Designing a minibinder for a COX assembly mitochondrial protein

The target, a COX assembly mitochondrial protein from Dictyosteliaceae: MSGTLNTTGIYNSNSSVNDGSTPKRRAPEVTMCDEVRKASLRCGESFSKHDCKLIFDAATKCRTLKTKLDEEEVTIKKYLRENVTDQQKVTLETRLNEIRQQKSKQYPVPVEY

The starting binder, 84 residues long: QEIRDLIERFRRHLRRLRRLLKKGGLSSDQARKIRNQIEVLRFLLRQLEEMEESEEKSKSPSKEYRKFHEIVQKFLNKAEKRFQ

Computed backbone of the complex, before any changes:
């Protein structure tokens, strides 16, 4: 059961939910890449493609980083379900917290040009 | 100092764009383009403000920050020219 706002018009229907559970519509989650993605789209609509290169590149780097963090998070969770030593558990949980903190912040524009 | 000067230029240009929207008389397409420009500039300004704060905490600014400053300055120069 997900907390769903009433008909405020904030949510958008996402792609179909067909995993065998009761279908529920919910707003898309805001990711660490949301602001840079929006900036990329807005820049493309109102500035030249050449001028927007720094923002387009930032959006791409954000997606790549988020994918890497998502994969690492999945891997860490798998290890934590196994019998791990107390020291291994502390190390993994510390890294998991770092990943979650990094994913909770909006991605800055990288300066690699 | 260079970062602060650039931040002030961004804020000044944002004020100009916001005043243009408030005056009215723009077509919906013109208003949309101005709103898009405002959002892009706000995004870049936030990055500059974070860079300024980080530089105050970090005693040695990275080469990446200087490169970002240079690139964003060129972006704003072009945006200001198109406004005039």
């Amino acid at each position: 059961m997900s907390g769903t706002l009433n008909t405020t018009g904030i949510y958008n229907s996402n792609s179909s939910v067909n995993d065998g559970s009761t279908p529920k519509r919910r707003a898309p989650e805001v990711t660490m890449c949301d602001e840079v993605r929006k900036a990329s789209l807005r820049c493309g609509e109102s500035f030249s493609k050449h001028d927007c290169k720094l923002i387009f590149d930032a959006a791409t780097k954000c997606r790549t980083l988020k994918t890497k963090l998502d994969e690492e998070e999945v891997t860490i969770k798998k290890y934590l379900r196994e019998n791990v030593t107390d020291q291994q558990k502390v190390t993994l949980e510390t890294r998991l917290n770092e990943i979650r903190q990094q994913k909770s912040k909006q991605y800055p524009v990288p300066v690699e040009y | 100092q260079e970062i602060r000067d650039l931040i002030e230029r961004f804020r000044r240009h944002l004020r100009r764009l916001r005043r243009l929207l408030k005056k009215g008389g723009l077509s919906s397409d013109q208003a949309r383009k101005i709103r898009n420009q405002i959002e892009v500039l706000r995004f870049l300004l936030r990055q500059l403000e974070e860079m300024e704060e980080s530089e105050e905490k970090s005693k040695s600014p990275s080469k990446e920050y200087r490169k970002f400053h240079e690139i964003v300055q060129k972006f704003l120069n072009k945006a200001e020219k198109r406004f005039q």

The target site has a largely nonpolar middle, including Ala39, Cys43, Phe47, Leu54 and Ile55, bordered by charged residues such as Glu35, Arg42 and Asp51. The binder meets it with its second and third helices. All structures and binding outcomes here are computed, not measured. Each variant is made from, and compared with, the parent sequence, meaning the best design so far.

How does Lys67→Ala affect the bound state, given that this helix 3 lysine rests against target Tyr113?

The bound state is predicted to be destabilised, so the parent sequence stays. Alanine makes no lasting target contact, and a new salt bridge between binder Glu39 and target Arg42 does not compensate. A methyl group is probably too short to reach the tyrosine.

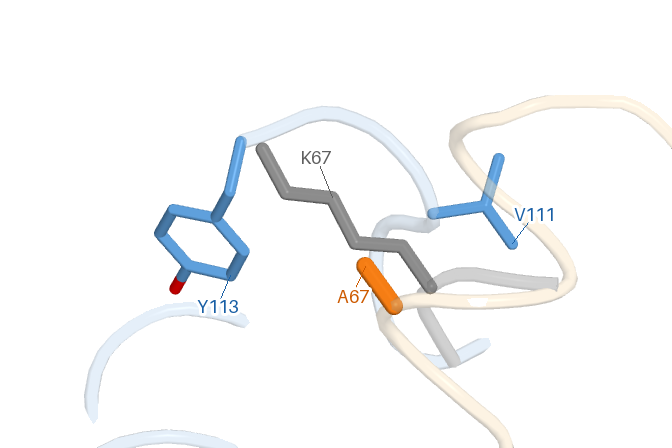
Lys67→Ala near target Val111 and Tyr113, with the old side chain gray, the new one orange and target residues blue. These views use one predicted model apiece and draw its polar contacts as dashes; a bond that most other predictions lack is treated as absent in the text.

Would Asn36→Tyr/Leu44→Asn/Arg46→Lys outcompete the parent sequence? On helix 2, Asn36 touches target Arg42 and hydrogen-bonds to Glu45, Leu44 meets target Ile55, and Arg46 forms a salt bridge with target Glu35.

No, it is expected to lose by a wide margin. No reliable bound arrangement emerges, so new contacts cannot be described. A polar asparagine facing target Ile55 may be costly, but any of the substitutions could contribute.

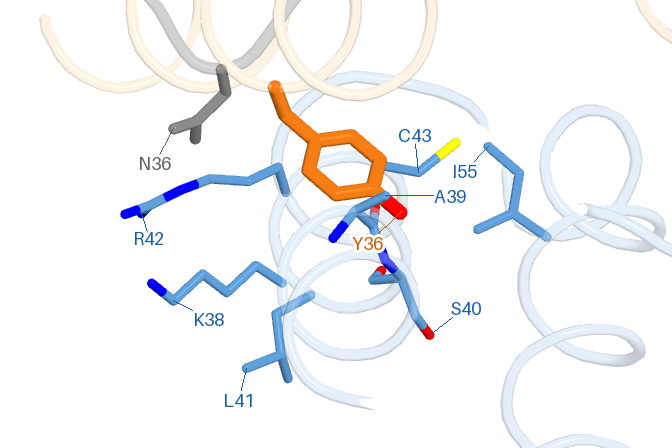
Asn36→Tyr overlaid on the parent pose, near target Lys38, Arg42 and Cys43.

Does Lys67→Met, again at the lysine beside target Tyr113, make the association less stable?

Yes, the modelled association becomes less stable. Like alanine, methionine has no persistent target contact, while binder Glu39 gains a salt bridge to target Arg42. Length alone therefore seems insufficient, and the lysine's charged tip may matter.

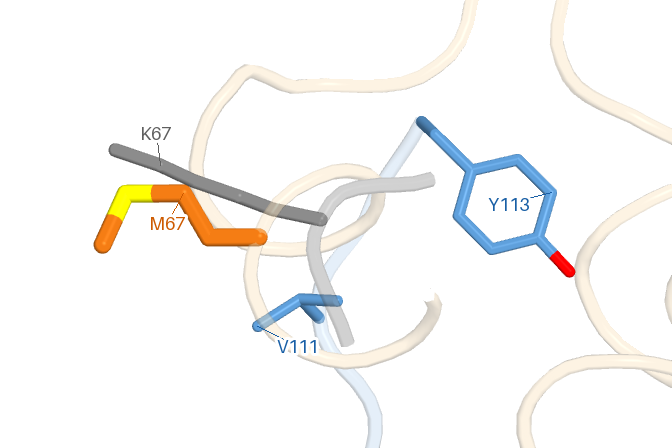
Lys67→Met with target Val111 and Tyr113.

What is the call on Leu44→Tyr/Ile71→Phe/Arg82→Val: keep, cut or indifferent? Leu44 lies against target Ile55, while on helix 3 Ile71 touches target Leu54 and Arg82 pairs with target Asp51.

Indifferent; predicted binding is about flat, and the parent sequence stays. Tyr44 still meets target Ile55, Phe71 reaches target Asp51 as well as Leu54, and Val82 loses contact. Other contacts are both gained and lost, so added aromatic packing may offset the missing salt bridge.

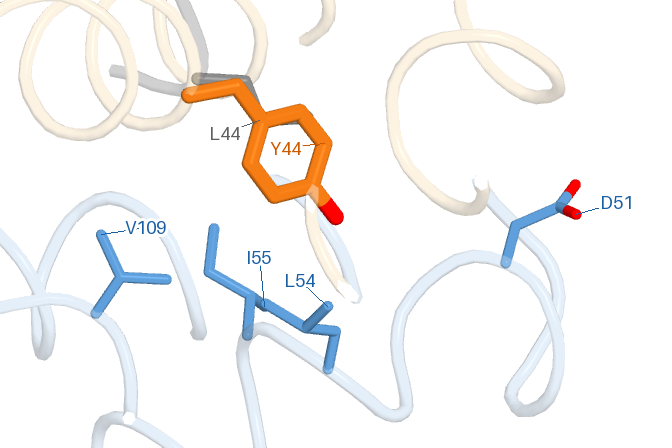
Leu44→Tyr among target Asp51, Leu54, Ile55 and Val109.

True or false: Glu39→Gln/Lys67→Tyr/Phe68→His/Ala79→Leu strengthens binding? Glu39 on helix 2 touches target Arg42. On helix 3, Lys67 meets target Tyr113, Phe68 covers target Leu54 and Val109, and Ala79 grazes target Phe47.

False; computed binding is far weaker, and the binder cannot be placed with confidence. Histidine may be too polar for the patch that phenylalanine covers, and replacing Lys67 has already looked unfavorable.

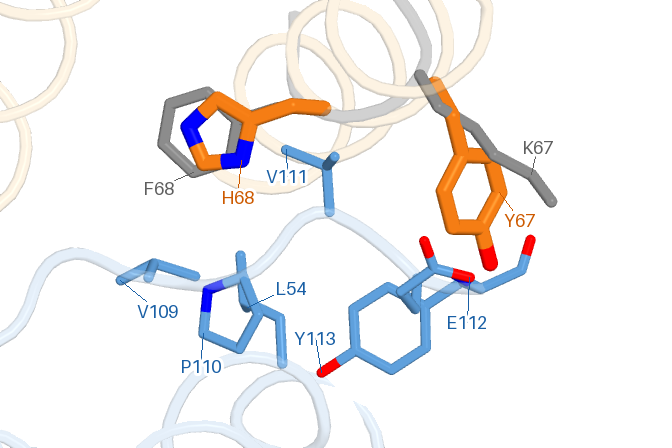
Phe68→His/Lys67→Tyr overlaid on the parent pose, near target Leu54, Val109 and Tyr113.

What does Arg46→Lys/Gln47→Trp/Phe75→Glu do to the bound state? Arg46 pairs with target Glu35, and neighboring Gln47 touches target Val109 and hydrogen-bonds to its backbone. Phe75, on helix 3, contacts target Cys43, Phe47 and Asp51.

Its predicted stability is essentially unaltered, and the variant is not carried forward. The binder sits differently, with Trp47 against target Val36, Ala39, Ile55, Ala58 and Pro108, Glu75 beside target Gln88 and Thr91, and Lys46 without a regular partner. The tie thus says little about how these residues suit the original arrangement.

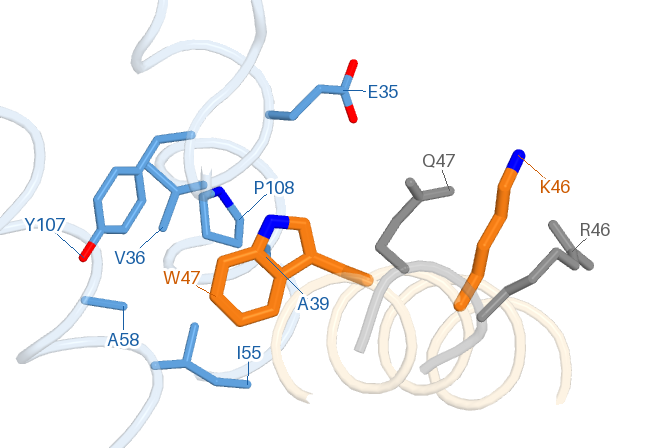
Gln47→Trp/Arg46→Lys near target Glu35, Val36, Ile55 and Pro108, with the parent overlaid on the variant's pose.

Would Asn36→Trp/Gln47→Glu/Glu64→Met beat the parent sequence to the target? Asn36 and Gln47 hydrogen-bond to target Glu45 and the Val109 backbone respectively, and Glu64 on helix 3 sits near the like charge of target Glu112.

No, it is predicted to lose heavily, with no dependable placement. Any relief of charge repulsion seems outweighed, perhaps by tryptophan's bulk or the loss of hydrogen bonds.

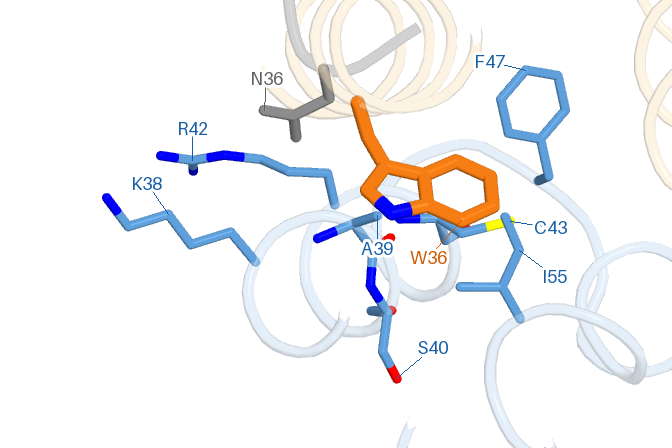
Asn36→Trp overlaid on the parent pose, near target Ala39, Arg42 and Phe47.

Does Arg46→Met, at the arginine that pairs with target Glu35, loosen the association?

Yes, the computed association is less stable. Methionine only brushes the glutamate and carries no charge to complement it, making the lost salt bridge the likely cause.

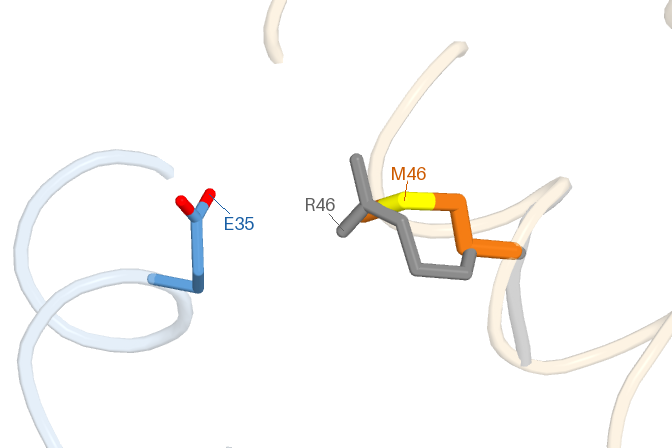
Arg46→Met beside target Glu35.

Is Gln47→Arg one to keep, cut or regard with indifference? This helix 2 glutamine lies against target Val109 and hydrogen-bonds to its backbone.

Keep; predicted binding improves, and this becomes the parent sequence. Arg47 rests on target Tyr107, where its long chain and flat, positive tip plausibly suit the aromatic ring. Binder Glu39 also gains its salt bridge to target Arg42, though both single Lys67 variants show that this bridge does not guarantee a gain.

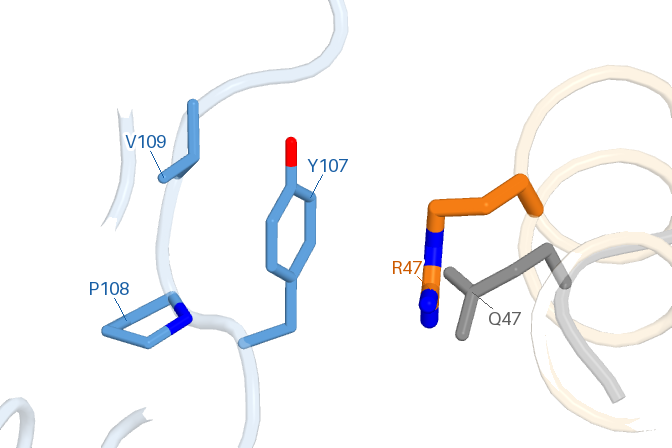
Gln47→Arg with target Tyr107, Pro108 and Val109.

True or false: Tyr65→Ser/Phe68→Thr/Phe75→Ile tightens binding? Along helix 3, Tyr65 skims target Tyr113, Phe68 touches target Leu54, and Phe75 meets target Cys43, Phe47 and Asp51.

False; modelled binding is much weaker, and the binder's position is uncertain. Removing three aromatic rings together probably strips too much packing surface from this helix, though their separate importance is unresolved.

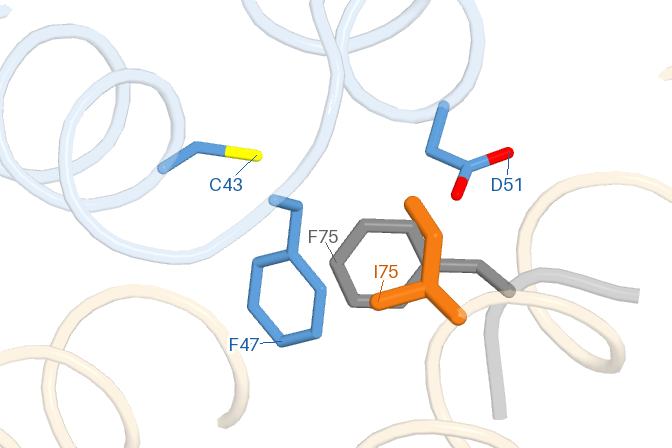
Phe75→Ile with target Cys43, Phe47 and Asp51.

How does the bound state respond to Arg32→Lys/Arg47→Tyr/Tyr65→Asn/Phe75→Leu? Arg32 on helix 2 and Tyr65 lightly touch target Glu45 and Tyr113 respectively. Arg47 lies on target Tyr107, and Phe75 spans target Cys43, Phe47 and Asp51.

It is predicted to be destabilised. Lys32 and Asn65 have no lasting contacts, Tyr47 meets target Pro108 instead, and Leu75 retains only target Phe47. Binder Phe43 also leaves target Tyr107, and binder Val40 leaves target Ala39, so thinner packing across the site may explain the decline.

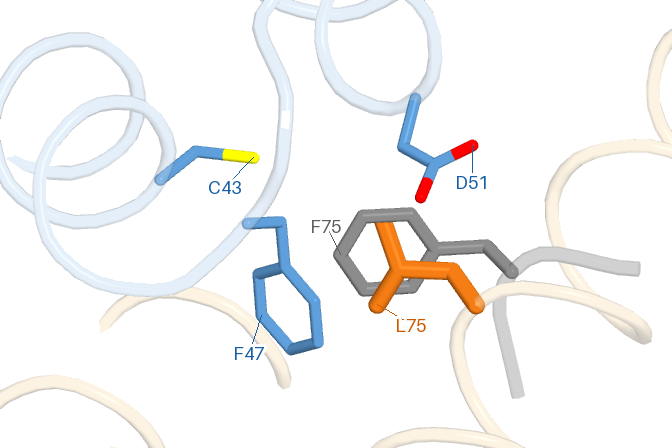
Phe75→Leu with target Cys43, Phe47 and Asp51.

Would Arg47→Ile/Lys78→Leu/Arg82→Asn outcompete the parent sequence? Arg47 contacts target Tyr107, and Lys78 on helix 3 forms a salt bridge with target Asp51. Arg82 now touches target Phe47 and hydrogen-bonds to the backbone of target Ser46.

No, it is expected to fall far behind. The binder shifts, Ile47 disengages, Leu78 touches target Asp51 without a charge pair, and Asn82 only grazes target Phe47. Binder Phe43 also loses target Ala58. Giving up anchors on both helices plausibly unsettles the interface.

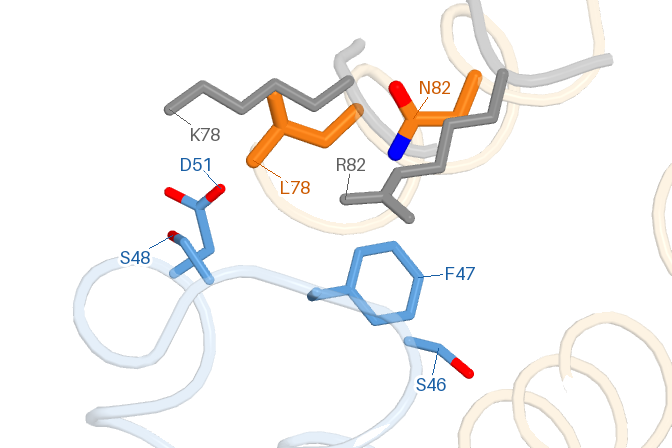
Arg82→Asn/Lys78→Leu near target Ser46, Phe47, Ser48 and Asp51.

Does Gln37→Leu/Phe43→Met/Arg46→Leu/Glu64→Asp make the association less stable? On helix 2, Gln37 meets target Phe47, Phe43 nestles among target Glu35, Val36, Ala39, Ala58 and Tyr107, and Arg46 pairs with target Glu35. Glu64 just reaches target Glu112.

Yes, it is predicted to be far less stable, with no trustworthy bound structure. Flexible methionine may fill the ring's space poorly, and position 46 again loses its charge.

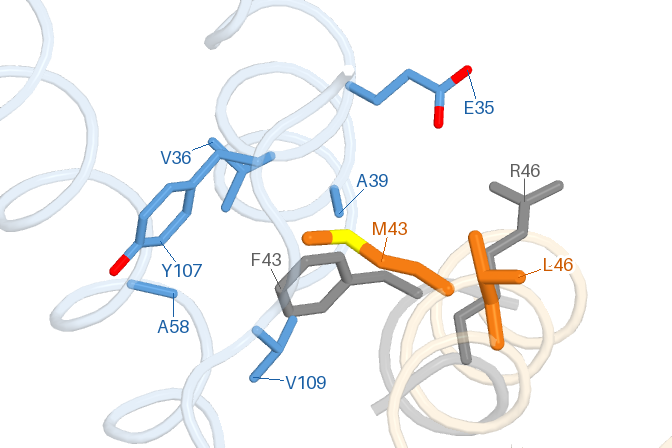
Phe43→Met/Arg46→Leu among target Glu35, Val36, Ala39, Ala58 and Tyr107.

What is the call on Glu39→Lys/Val40→Ile/Arg47→Ala/Met51→Gln, all on helix 2? Glu39 pairs with target Arg42, and Val40 fits against target Ala39, Arg42, Cys43 and Ile55. Arg47 lies on target Tyr107, while Met51 has no regular partner.

Cut; computed binding worsens greatly, and the binder's placement is unreliable. Lysine probably repels target Arg42, and alanine is unlikely to reach target Tyr107, but neither effect is isolated.

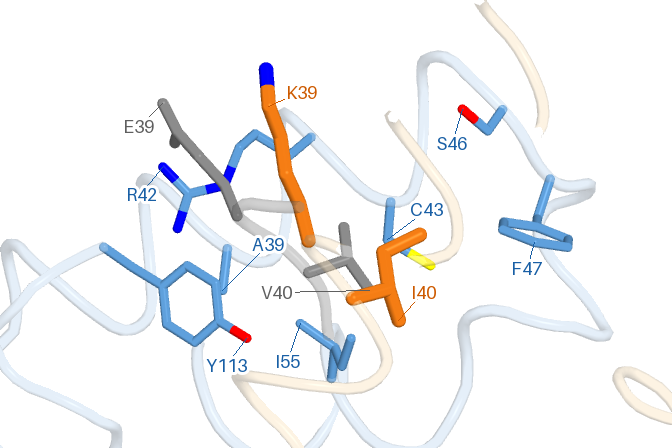
Val40→Ile/Glu39→Lys near target Ala39, Arg42, Cys43 and Ile55.

True or false: Gln37→His/Ser62→Thr/Ile71→Thr/Ala79→Ser strengthens binding? Gln37 and Ala79 both touch target Phe47, the loop residue Ser62 meets target Tyr113, and Ile71 rests on target Leu54.

True, predicted binding improves, and all four substitutions enter the parent sequence. His37, Thr62 and Thr71 keep their predecessors' partners, while Ser79 loses contact. Binder Val40 gains target Phe47 and binder Phe75 gains target Ile55, although binder Lys78 and Arg82 give up contacts. Better seating on the nonpolar middle may be responsible, but no single substitution can take the credit.

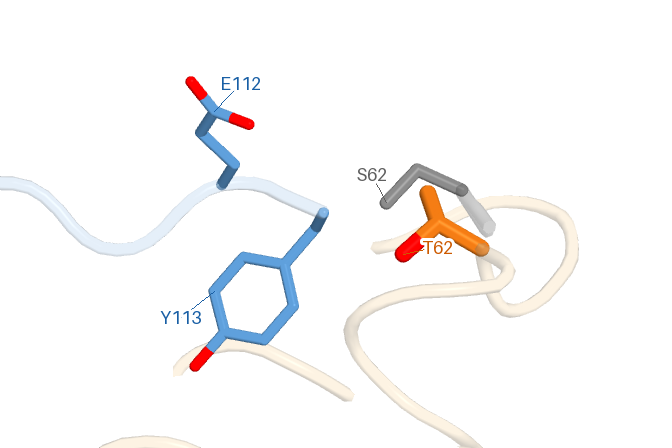
Ser62→Thr beside target Glu112 and Tyr113.

How does Leu44→Arg affect the bound state, given that this leucine sits against target Ile55?

The modelled bound state is strongly destabilised. Arg44 only skims target Leu54 and Ile55. Although binder Asn36 gains target Ser46, binder Glu39 loses its salt bridge and binder Val40 parts from target Arg42 and Phe47. A charge that prefers water probably fits this greasy patch poorly and disturbs the neighboring contacts.

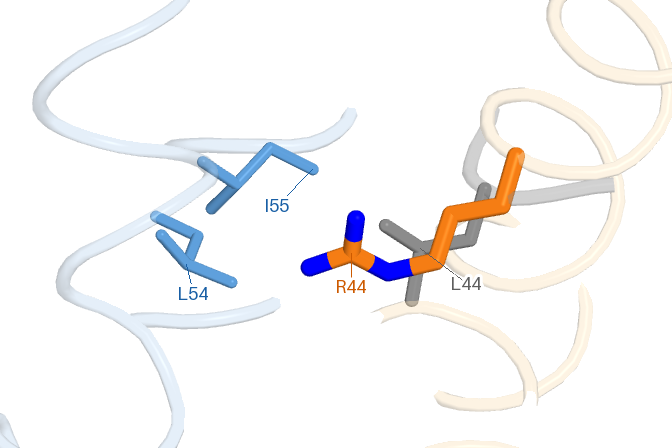
Leu44→Arg with target Leu54 and Ile55.

Would Val40→Ser/Arg46→His/Arg47→Gln win out over the parent sequence? Val40 contacts target Ala39, Arg42, Cys43 and Phe47, Arg46 pairs with target Glu35, and Arg47 rests on target Tyr107.

No, it is predicted to trail by a long way, with no convincing bound arrangement. The variant undoes the favorable Gln47→Arg substitution, probably weakens the pairing with target Glu35, and puts a small polar group at a central packing position.

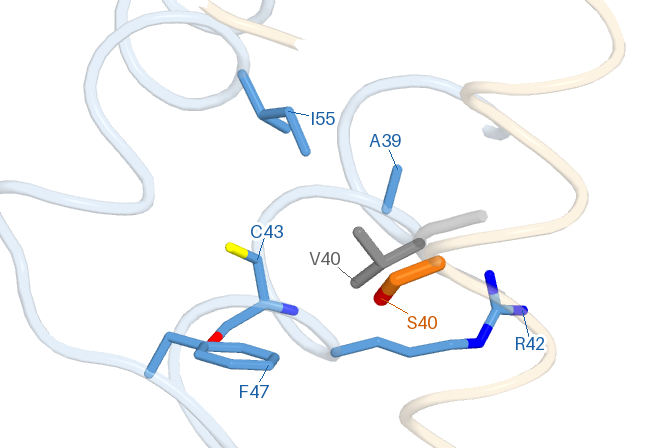
Val40→Ser among target Ala39, Arg42, Cys43, Phe47 and Ile55.

Does His69→Met/Lys74→Arg/Phe75→Ile, all on helix 3, loosen the association? His69 has no regular target partner, Lys74 grazes target Asp51, and Phe75 touches target Cys43, Phe47, Asp51 and Ile55.

No, the computed association becomes more stable, and the variant is adopted. Arg74 hydrogen-bonds to target His50 and forms a salt bridge with target Asp51, against which binder Lys78 packs once more. Ile75 retains target Phe47 and Asp51, and Met69 remains uninvolved. Arginine's ability to engage two polar partners is a plausible explanation, though it is not tested alone.

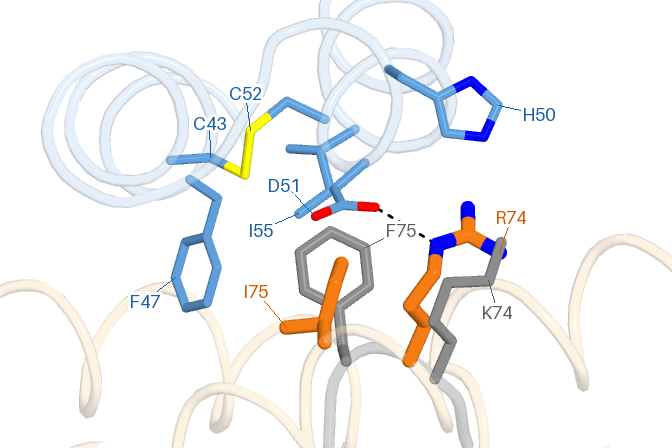
Phe75→Ile/Lys74→Arg near target Phe47, His50, Asp51 and Ile55.

The best design overall carries Gln37→His/Gln47→Arg/Ser62→Thr/His69→Met/Ile71→Thr/Lys74→Arg/Phe75→Ile/Ala79→Ser. It is predicted to bind far better than the starting binder, with a confidently modelled interface.

Its sequence: QEIRDLIERFRRHLRRLRRLLKKGGLSSDQARKIRNHIEVLRFLLRRLEEMEESEEKSKSPTKEYRKFMETVQRILNKSEKRFQ

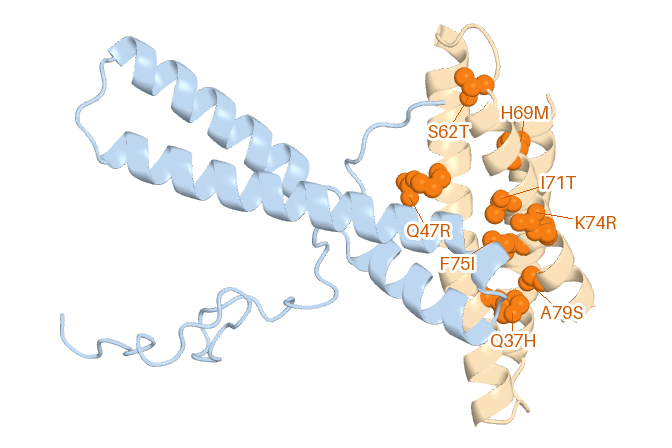
The final complex, with the target pale blue, the binder pale orange and side chains that differ from the start shown as orange spheres.

What does this target want from a binder? The predictions favor a nonpolar core on helix 2, with Val40 against target Cys43 and Phe47, Phe43 among target Val36, Ala39, Ile55 and Ala58, and Leu44 on target Ile55. Position 44 appears to tolerate tyrosine, at least alongside other substitutions, but not arginine. On helix 3, Phe68 and Thr71 cover target Leu54, and Ile75 meets target Phe47, where an aromatic ring seems optional.

Around that core, the predictions favor Arg47 against target Tyr107, the only gain traced to a single substitution. They also favor complementary charges: Glu39 facing target Arg42, Arg74 and Lys78 facing target Asp51, and an arginine near target Glu35, supplied initially by Arg46 and finally by the binder's own Arg42. They argue against replacing Lys67 with alanine or methionine, removing those charge pairs, stripping several aromatic residues together, or placing a positive charge against the nonpolar middle of the site.